Side-chain changes in a minibinder against a DUF4254 protein

The target, a DUF4254 domain-containing protein from Actinomycetes: MRPTPAETIAGVRAVLRDVIEPEVRSDFARARLREIRAVLAQIDWDDAALRVRHRTDLVVGLLADIDEWVGADGDRRDHFADLARRIRSLSDGPLETFAEVNARYTQAAEILAQASHDLGVWWRAHQGSESDDSCPELRLRIVAQLAK

The starting binder, 72 residues long: NNGIPSRKDLLIEINFRKQNVIQAKDMIEWVKKKGDSDAEEKLKFLYGALKKFIKAYKFWKLVHKLFYGPLN

The two are predicted to dock like this:
Amino acid sequence: MRPTPAETIAGVRAVLRDVIEPEVRSDFARARLREIRAVLAQIDWDDAALRVRHRTDLVVGLLADIDEWVGADGDRRDHFADLARRIRSLSDGPLETFAEVNARYTQAAEILAQASHDLGVWWRAHQGSESDDSCPELRLRIVAQLAK
Amino acid sequence: NNGIPSRKDLLIEINFRKQNVIQAKDMIEWVKKKGDSDAEEKLKFLYGALKKFIKAYKFWKLVHKLFYGPLN
């Protein structure tokens, strides 16, 4: 299929740079135009939908890892009871459309944002008395996976 | 919705990305303490990559303001 989505966007970026930007006199408007061009360059347009599915699977997998870590200790189960309930309530219906995948992503991302914050709070409260590195190791895995 | 994300969903994504940056910074300090310079270098690169995604959401904040009013 030609042009691909990425090829189309590259053409749009070129027109914005070479045709539109020279006609823009306002410094404010020119700065917005450069922001638009930067946003368009940051997305892998040919893989966009596949990447959302891949990222959804990563986030859901990280939530499962968190649930397992929480379940391994009684103090963790008590502290993270509400988080564990949210993780287990995550939608599990079919993922056949972008809308379904993205809805699952949004739900899972909101839970993971809460989890990442709460893991940090728990670690800071226990870091002086904790000989087990499993919490910061889990936090490191979360950061490393989300950065891919 | 004409391709504009809802205010709620946009805020969820913005907050998620901000949290990821905060956690990456915390983990850089932890790996420094462990003396793992290879992990530290990798995390600094990943931290920089995570910060770049926030710029994309400034554009969406502007678009959202035009259609729905201020986010904050």

The site is mostly helical. The binder's first helix runs from target Tyr105, past a nonpolar patch around Leu112 and Leu146, to Arg139, Pro136 and Trp123. Its second helix meets target Ala147 and Val39.

All structures and changes in binding here are predictions, not measurements. Mutations are always in the binder, and each mutant is compared with the parent sequence, the best design so far. Mutations carry forward only when predicted binding improves.

Phe16Ile + Leu50Glu leaves predicted binding unchanged. Isoleucine loses target Ala113 but still covers Ala109, Leu112 and Leu146, so a smaller hydrophobic residue seems adequate. Glu50 gives up most of leucine's contact with target Ala147.

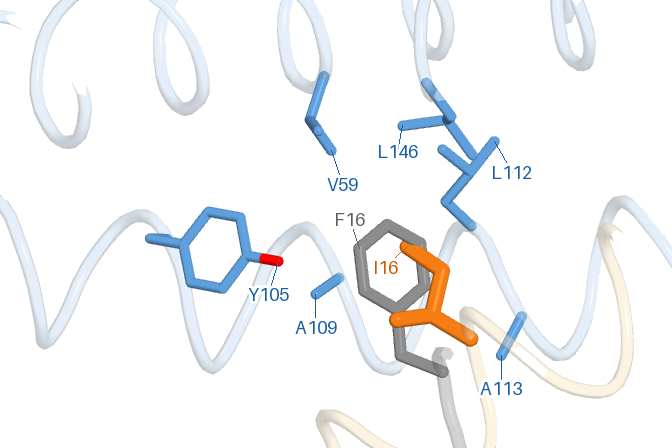
Phe16Ile, with the old side chain gray, the new one orange and target residues, including Ala109, Leu112 and Leu146, blue. These views use one predicted model apiece and draw its polar contacts as dashes; the discussion ignores those that don't recur across predictions.

Asn20Val + Phe59Val is strongly favored by the calculation and becomes the parent sequence. Asn20 only grazes target Leu146, whereas valine packs against it, plausibly a better match for a nonpolar surface. Position 59 shifts from target Ile36 and Val39 to Gln42, and binder Phe45 settles onto target Ala144 and Ala147. This pair alone cannot show which mutation matters more.

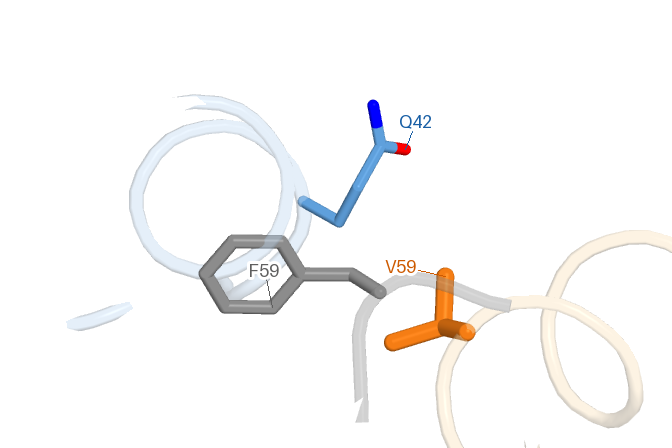
Phe59Val beside target Gln42, with the old binder superposed on the new pose.

Asp9Glu + Phe45Ala is expected to make little difference. Either acid at position 9 merely brushes target Thr106. Alanine loses the ring's contacts with target Ala144 and Ala147, suggesting that these are dispensable.

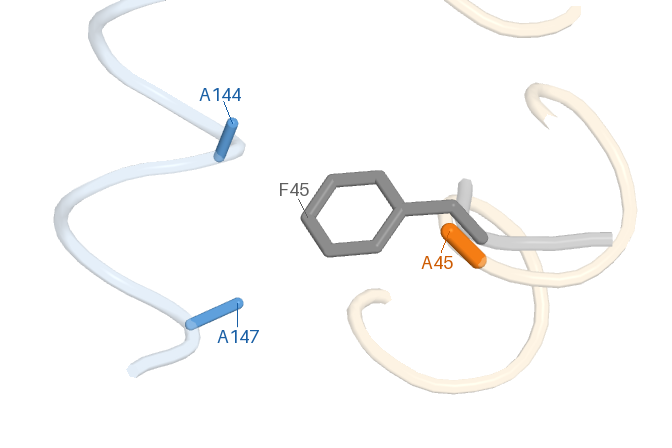
Phe45Ala with target Ala144 and Ala147.

With Gln23His + Lys65Tyr, predicted binding is unchanged. Histidine keeps the hydrogen bond to target Ser116 and bonds to the backbone of Arg139, largely filling glutamine's role. Tyr65 still lies against target Glu35 but cannot form lysine's salt bridge, apparently at little cost.

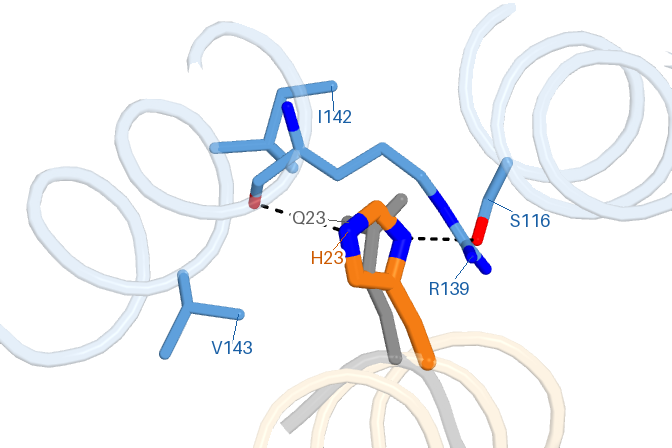
Gln23His among target Ser116, Arg139, Ile142 and Val143.

Ile12Lys + Phe45Lys is predicted to bind more weakly. Lys12 trades packing on target Thr106 for a salt bridge with Glu110, and Lys45 leaves target Ala144 and Ala147. Hydrogen bonds to target Arg139 and Arg32 also disappear elsewhere, so the cost may reflect several small losses together.

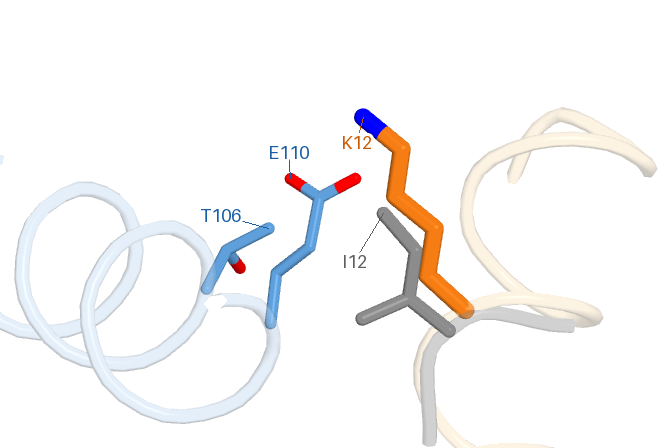
Ile12Lys beside target Thr106 and Glu110.

Gln19Glu + Lys42Glu is neutral in the calculation. Glu19 stays on target Ala113 and adds a hydrogen bond to His117, with no evident net benefit. Position 42 hardly reaches target Leu140 with either charge.

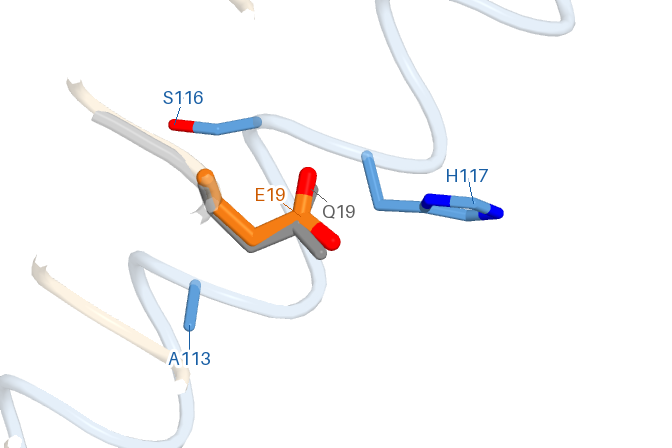
Gln19Glu with target Ala113, Ser116 and His117.

Trp30Ala + Leu66Asp is expected to hurt greatly, and the binder can no longer be placed reliably. In the parent sequence, Trp30 spans target Trp123, Asp133 and Pro136, while Leu66 rests on target Glu35, Ile36 and Val39. Removing the indole and charging the leucine site probably weakens packing on both helices at once.

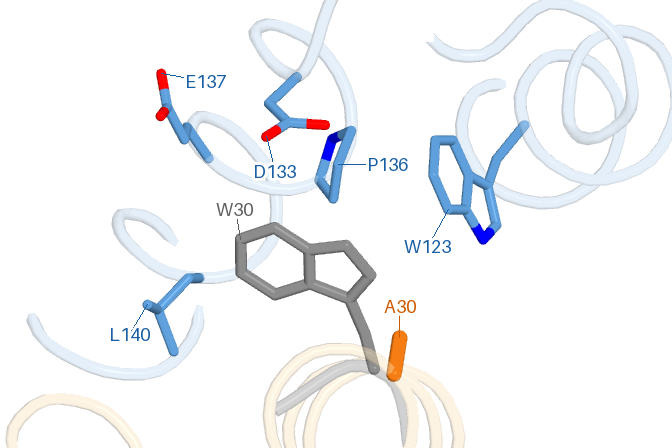
Trp30Ala near target Trp123, Asp133 and Pro136, with the mutant superposed on the earlier design's pose.

Ile12Lys + Lys65Arg is predicted to bind about as well as the parent sequence. Arginine preserves the salt bridge to target Glu35, and Lys12 again leaves target Thr106 and pairs with Glu110. Lysine at 12 is therefore unlikely to explain the earlier loss by itself.

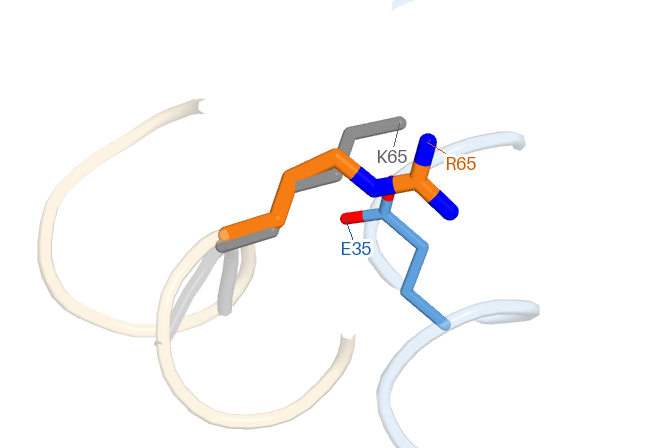
Lys65Arg beside target Glu35.

For Glu13Tyr + Gln19Val, predicted binding is sharply reduced. Tyr13 touches target Tyr105 without glutamate's hydrogen bond, while Val19 stays on target Ala113. These modest changes do not explain so large a drop, though tyrosine's bulk or valine's low helix propensity could contribute.

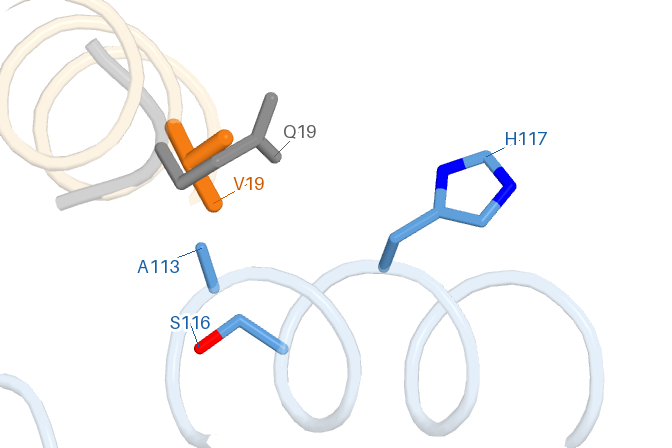
Gln19Val with target Ala113, Ser116 and His117.

The calculation disfavors Gln19Thr + Trp30Leu. Leucine retains target Trp123 and Pro136 but loses Asp133, and probably offers less surface than an indole. Thr19 keeps target Ala113, but beta-branched residues suit helices poorly, so either mutation could be responsible.

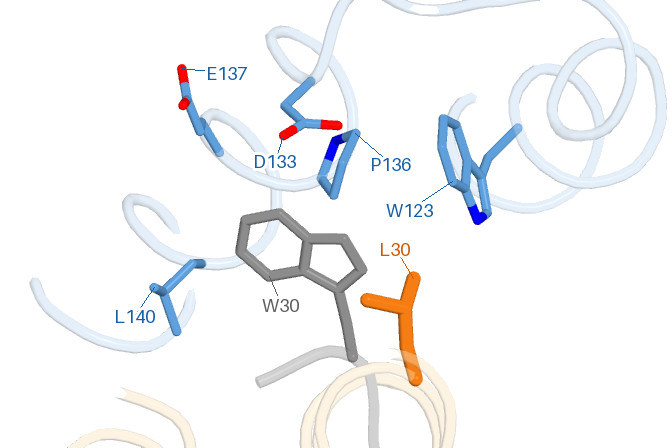
Trp30Leu with target Trp123, Asp133 and Pro136.

Lys33Arg + Val59Phe is predicted to bind more tightly and becomes the parent sequence, with Val20 retained. Where Val59 meets only target Gln42, the restored ring also covers Val39 and Ile43. Position 33 goes from no stable contact to skimming target Trp123 and Gln127. The broader hydrophobic packing is the likelier cause, which would also point to Val20 for the earlier gain, but neither is tested alone.

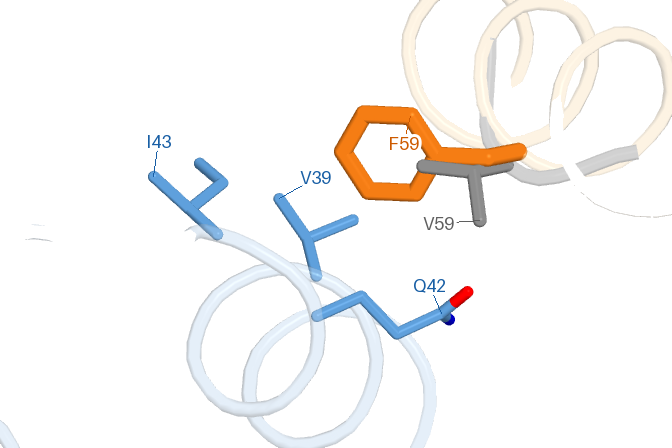
Val59Phe with target Val39, Gln42 and Ile43.

Trp30Thr + Leu66Glu reduces predicted binding. Threonine scarcely reaches target Trp123 and Pro136, and Glu66 loses both the packing on target Ile36 and the backbone hydrogen bond to Arg32. Polar side chains seem poor substitutes for this hydrophobic pair.

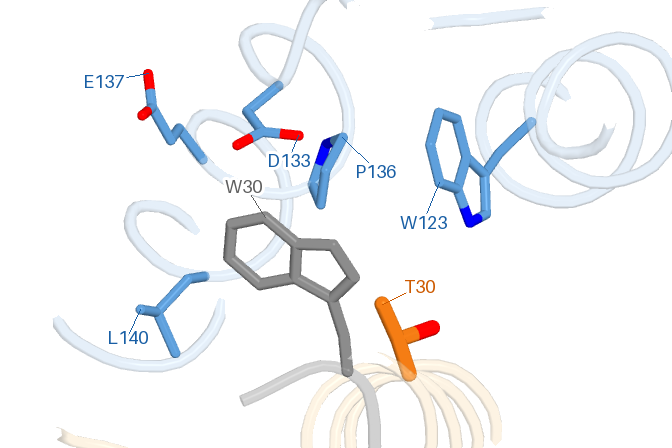
Trp30Thr with target Trp123, Asp133, Pro136 and Glu137.

Glu13Met + Phe45Asp leaves predicted binding where it was. Methionine lies along target Tyr105 and Thr106, and binder Arg17 takes over the hydrogen bond to Tyr105, perhaps compensating. Asp45 abandons target Ala144 and Ala147, again suggesting that the ring is optional.

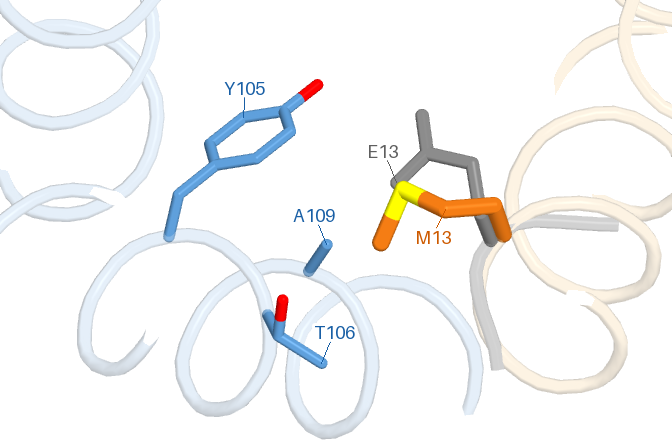
Glu13Met with target Tyr105, Thr106 and Ala109.

Phe16Asp + Lys34Gly is expected to hurt. Aspartate loses target Leu112 and Leu146, a nonpolar patch that offers a carboxylate nothing in exchange for its water. Glycine removes the salt bridge to target Asp133 and may loosen the helix. Both changes could contribute.

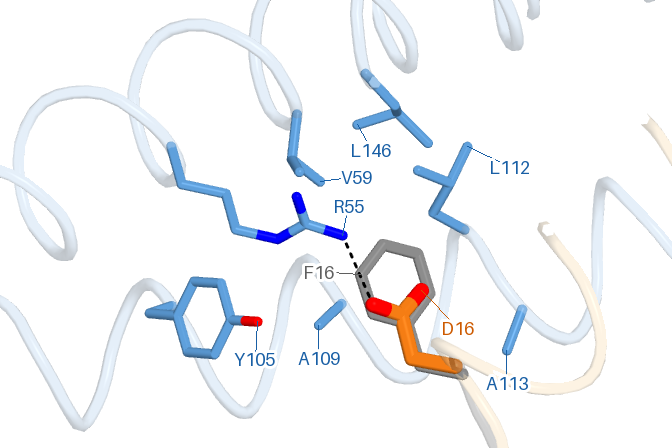
Phe16Asp with target Ala109, Leu112, Ala113 and Leu146.

Gln23Asp + Ala49Tyr is neither favored nor disfavored by the calculation. Aspartate keeps the hydrogen bond to target Ser116 and exchanges packing on Ile142 and Val143 for a salt bridge with Arg139. Tyr49, far larger than alanine, replaces binder Phe45 on target Ala144 and Ala147. Both look like even trades.

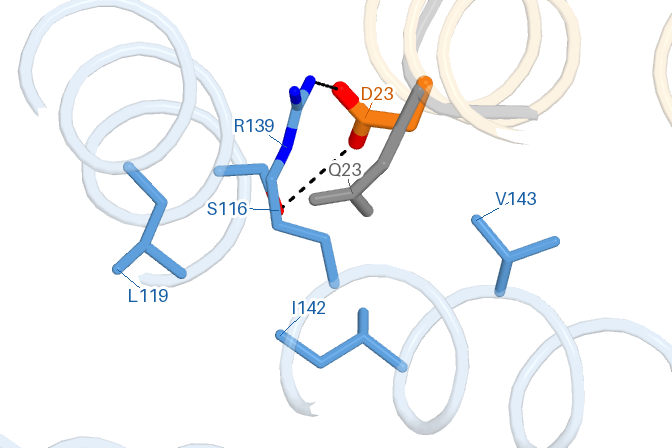
Gln23Asp with target Ser116, Arg139, Ile142 and Val143.

Predicted binding is unchanged for Gln23Asp + Met27Ser. Serine gives up most of methionine's packing on target Pro136, Arg139 and Leu140. Either that packing matters little or the salt bridge from Asp23 to target Arg139 offsets its loss.

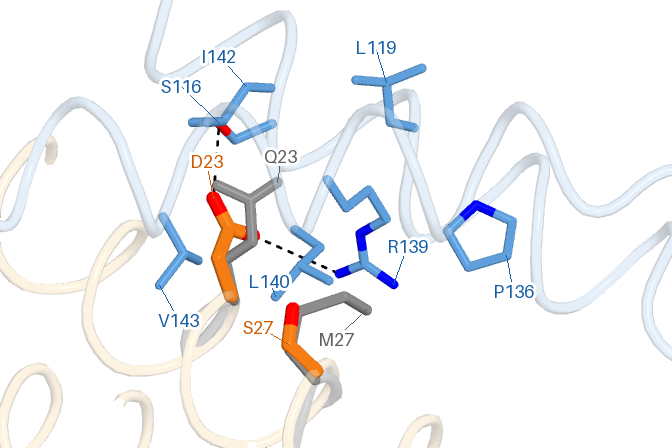
Gln23Asp + Met27Ser with target Ser116, Pro136, Arg139 and Leu140.

Met27Trp + Ala49Ile is predicted to bind much more weakly. Of methionine's target partners, tryptophan keeps only Leu140, while Ile49 presses more closely than alanine on target Val143 and Ala147. Binder Ala24 and Asp26 lose packing, so the added bulk may disturb how the first helix sits.

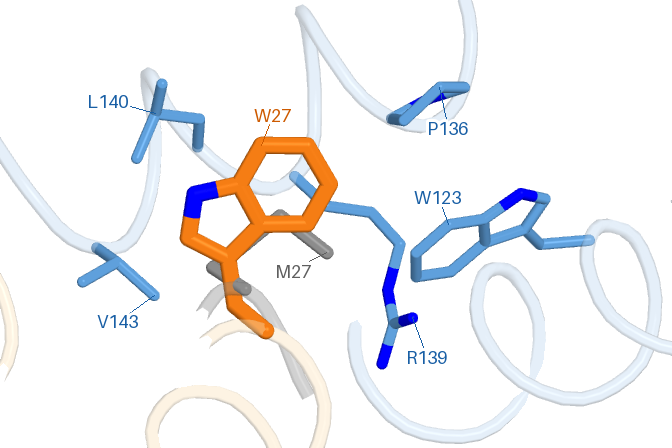
Met27Trp with target Pro136, Arg139 and Leu140.

Gln23Asp + Phe45Lys has little effect on predicted binding. Asp23 again pairs with target Arg139, and Lys45 loses the ring's contacts without forming stable new ones. Like Lys12, Lys45 is thus tolerated in another setting, although the two were disfavored together.

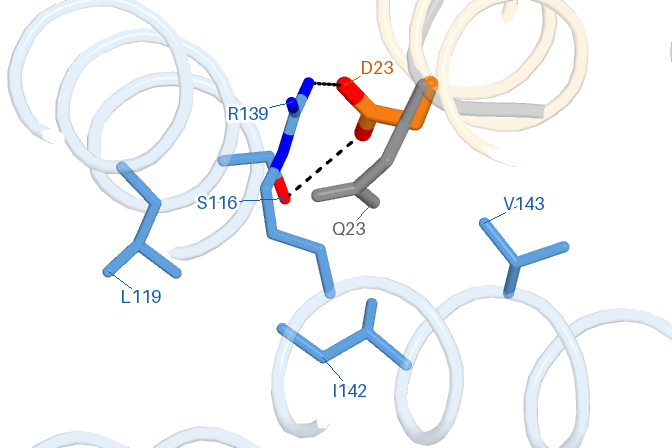
Gln23Asp near target Ser116 and Arg139.

Glu13Ala + Trp30Ser is disfavored by the calculation. Ala13 loses target Tyr105, and Ser30 keeps only target Trp123 from the indole's broad footprint. A new hydrogen bond from binder Arg33 to target Gln127 apparently cannot compensate.

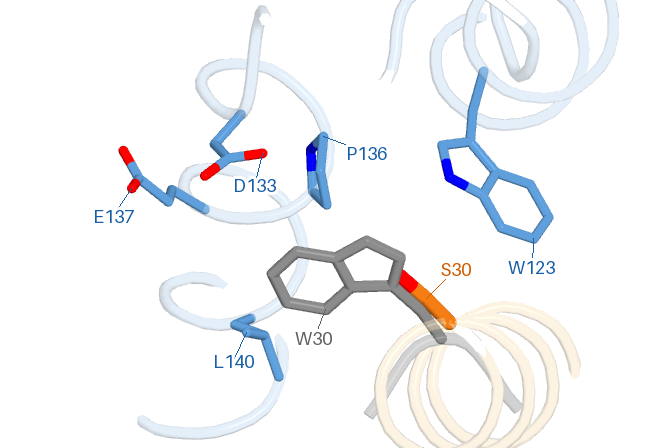
Trp30Ser with target Trp123, Asp133, Pro136 and Glu137.

The best design overall is the starting binder with Asn20Val + Lys33Arg, position 59 having returned to phenylalanine. It is predicted to bind much more tightly than the start, with a confidently modelled interface.

Its sequence: NNGIPSRKDLLIEINFRKQVVIQAKDMIEWVKRKGDSDAEEKLKFLYGALKKFIKAYKFWKLVHKLFYGPLN

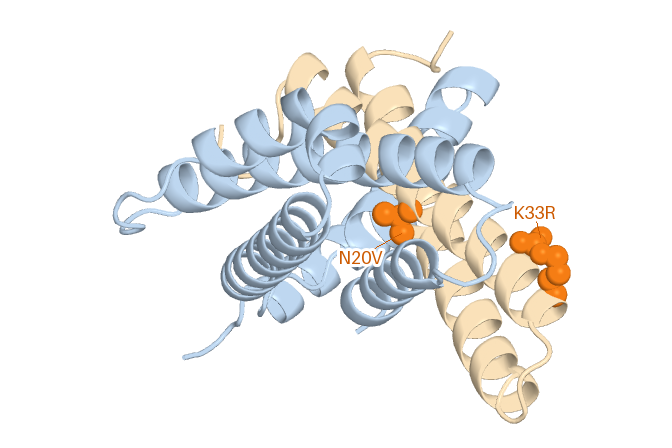
The final complex, with the target pale blue, the binder pale orange and the side chains of Asn20Val + Lys33Arg as orange spheres.

Against this target, the predictions favor hydrophobic packing from both binder helices. On the first, they favor phenylalanine or isoleucine at 16 and valine at 20 around target Leu146, and tryptophan at 30 against target Trp123 and Pro136. Every mutant lacking Trp30 fares worse, though each carries a second mutation. On the second helix, they favor phenylalanine at 59 and leucine at 66 along target Ile36, Val39 and Ile43. Position 23 suits a polar side chain that links target Ser116 and Arg139, whether glutamine, histidine or aspartate, while positions 45 and 65 accept varied chemistry.

With the caution that all the evidence comes from paired mutations, the predictions argue against shrinking binder Trp30, placing acids at 16 or 66, putting beta-branched residues at 19, adding lysines at both 12 and 45, and enlarging 27 and 49 together.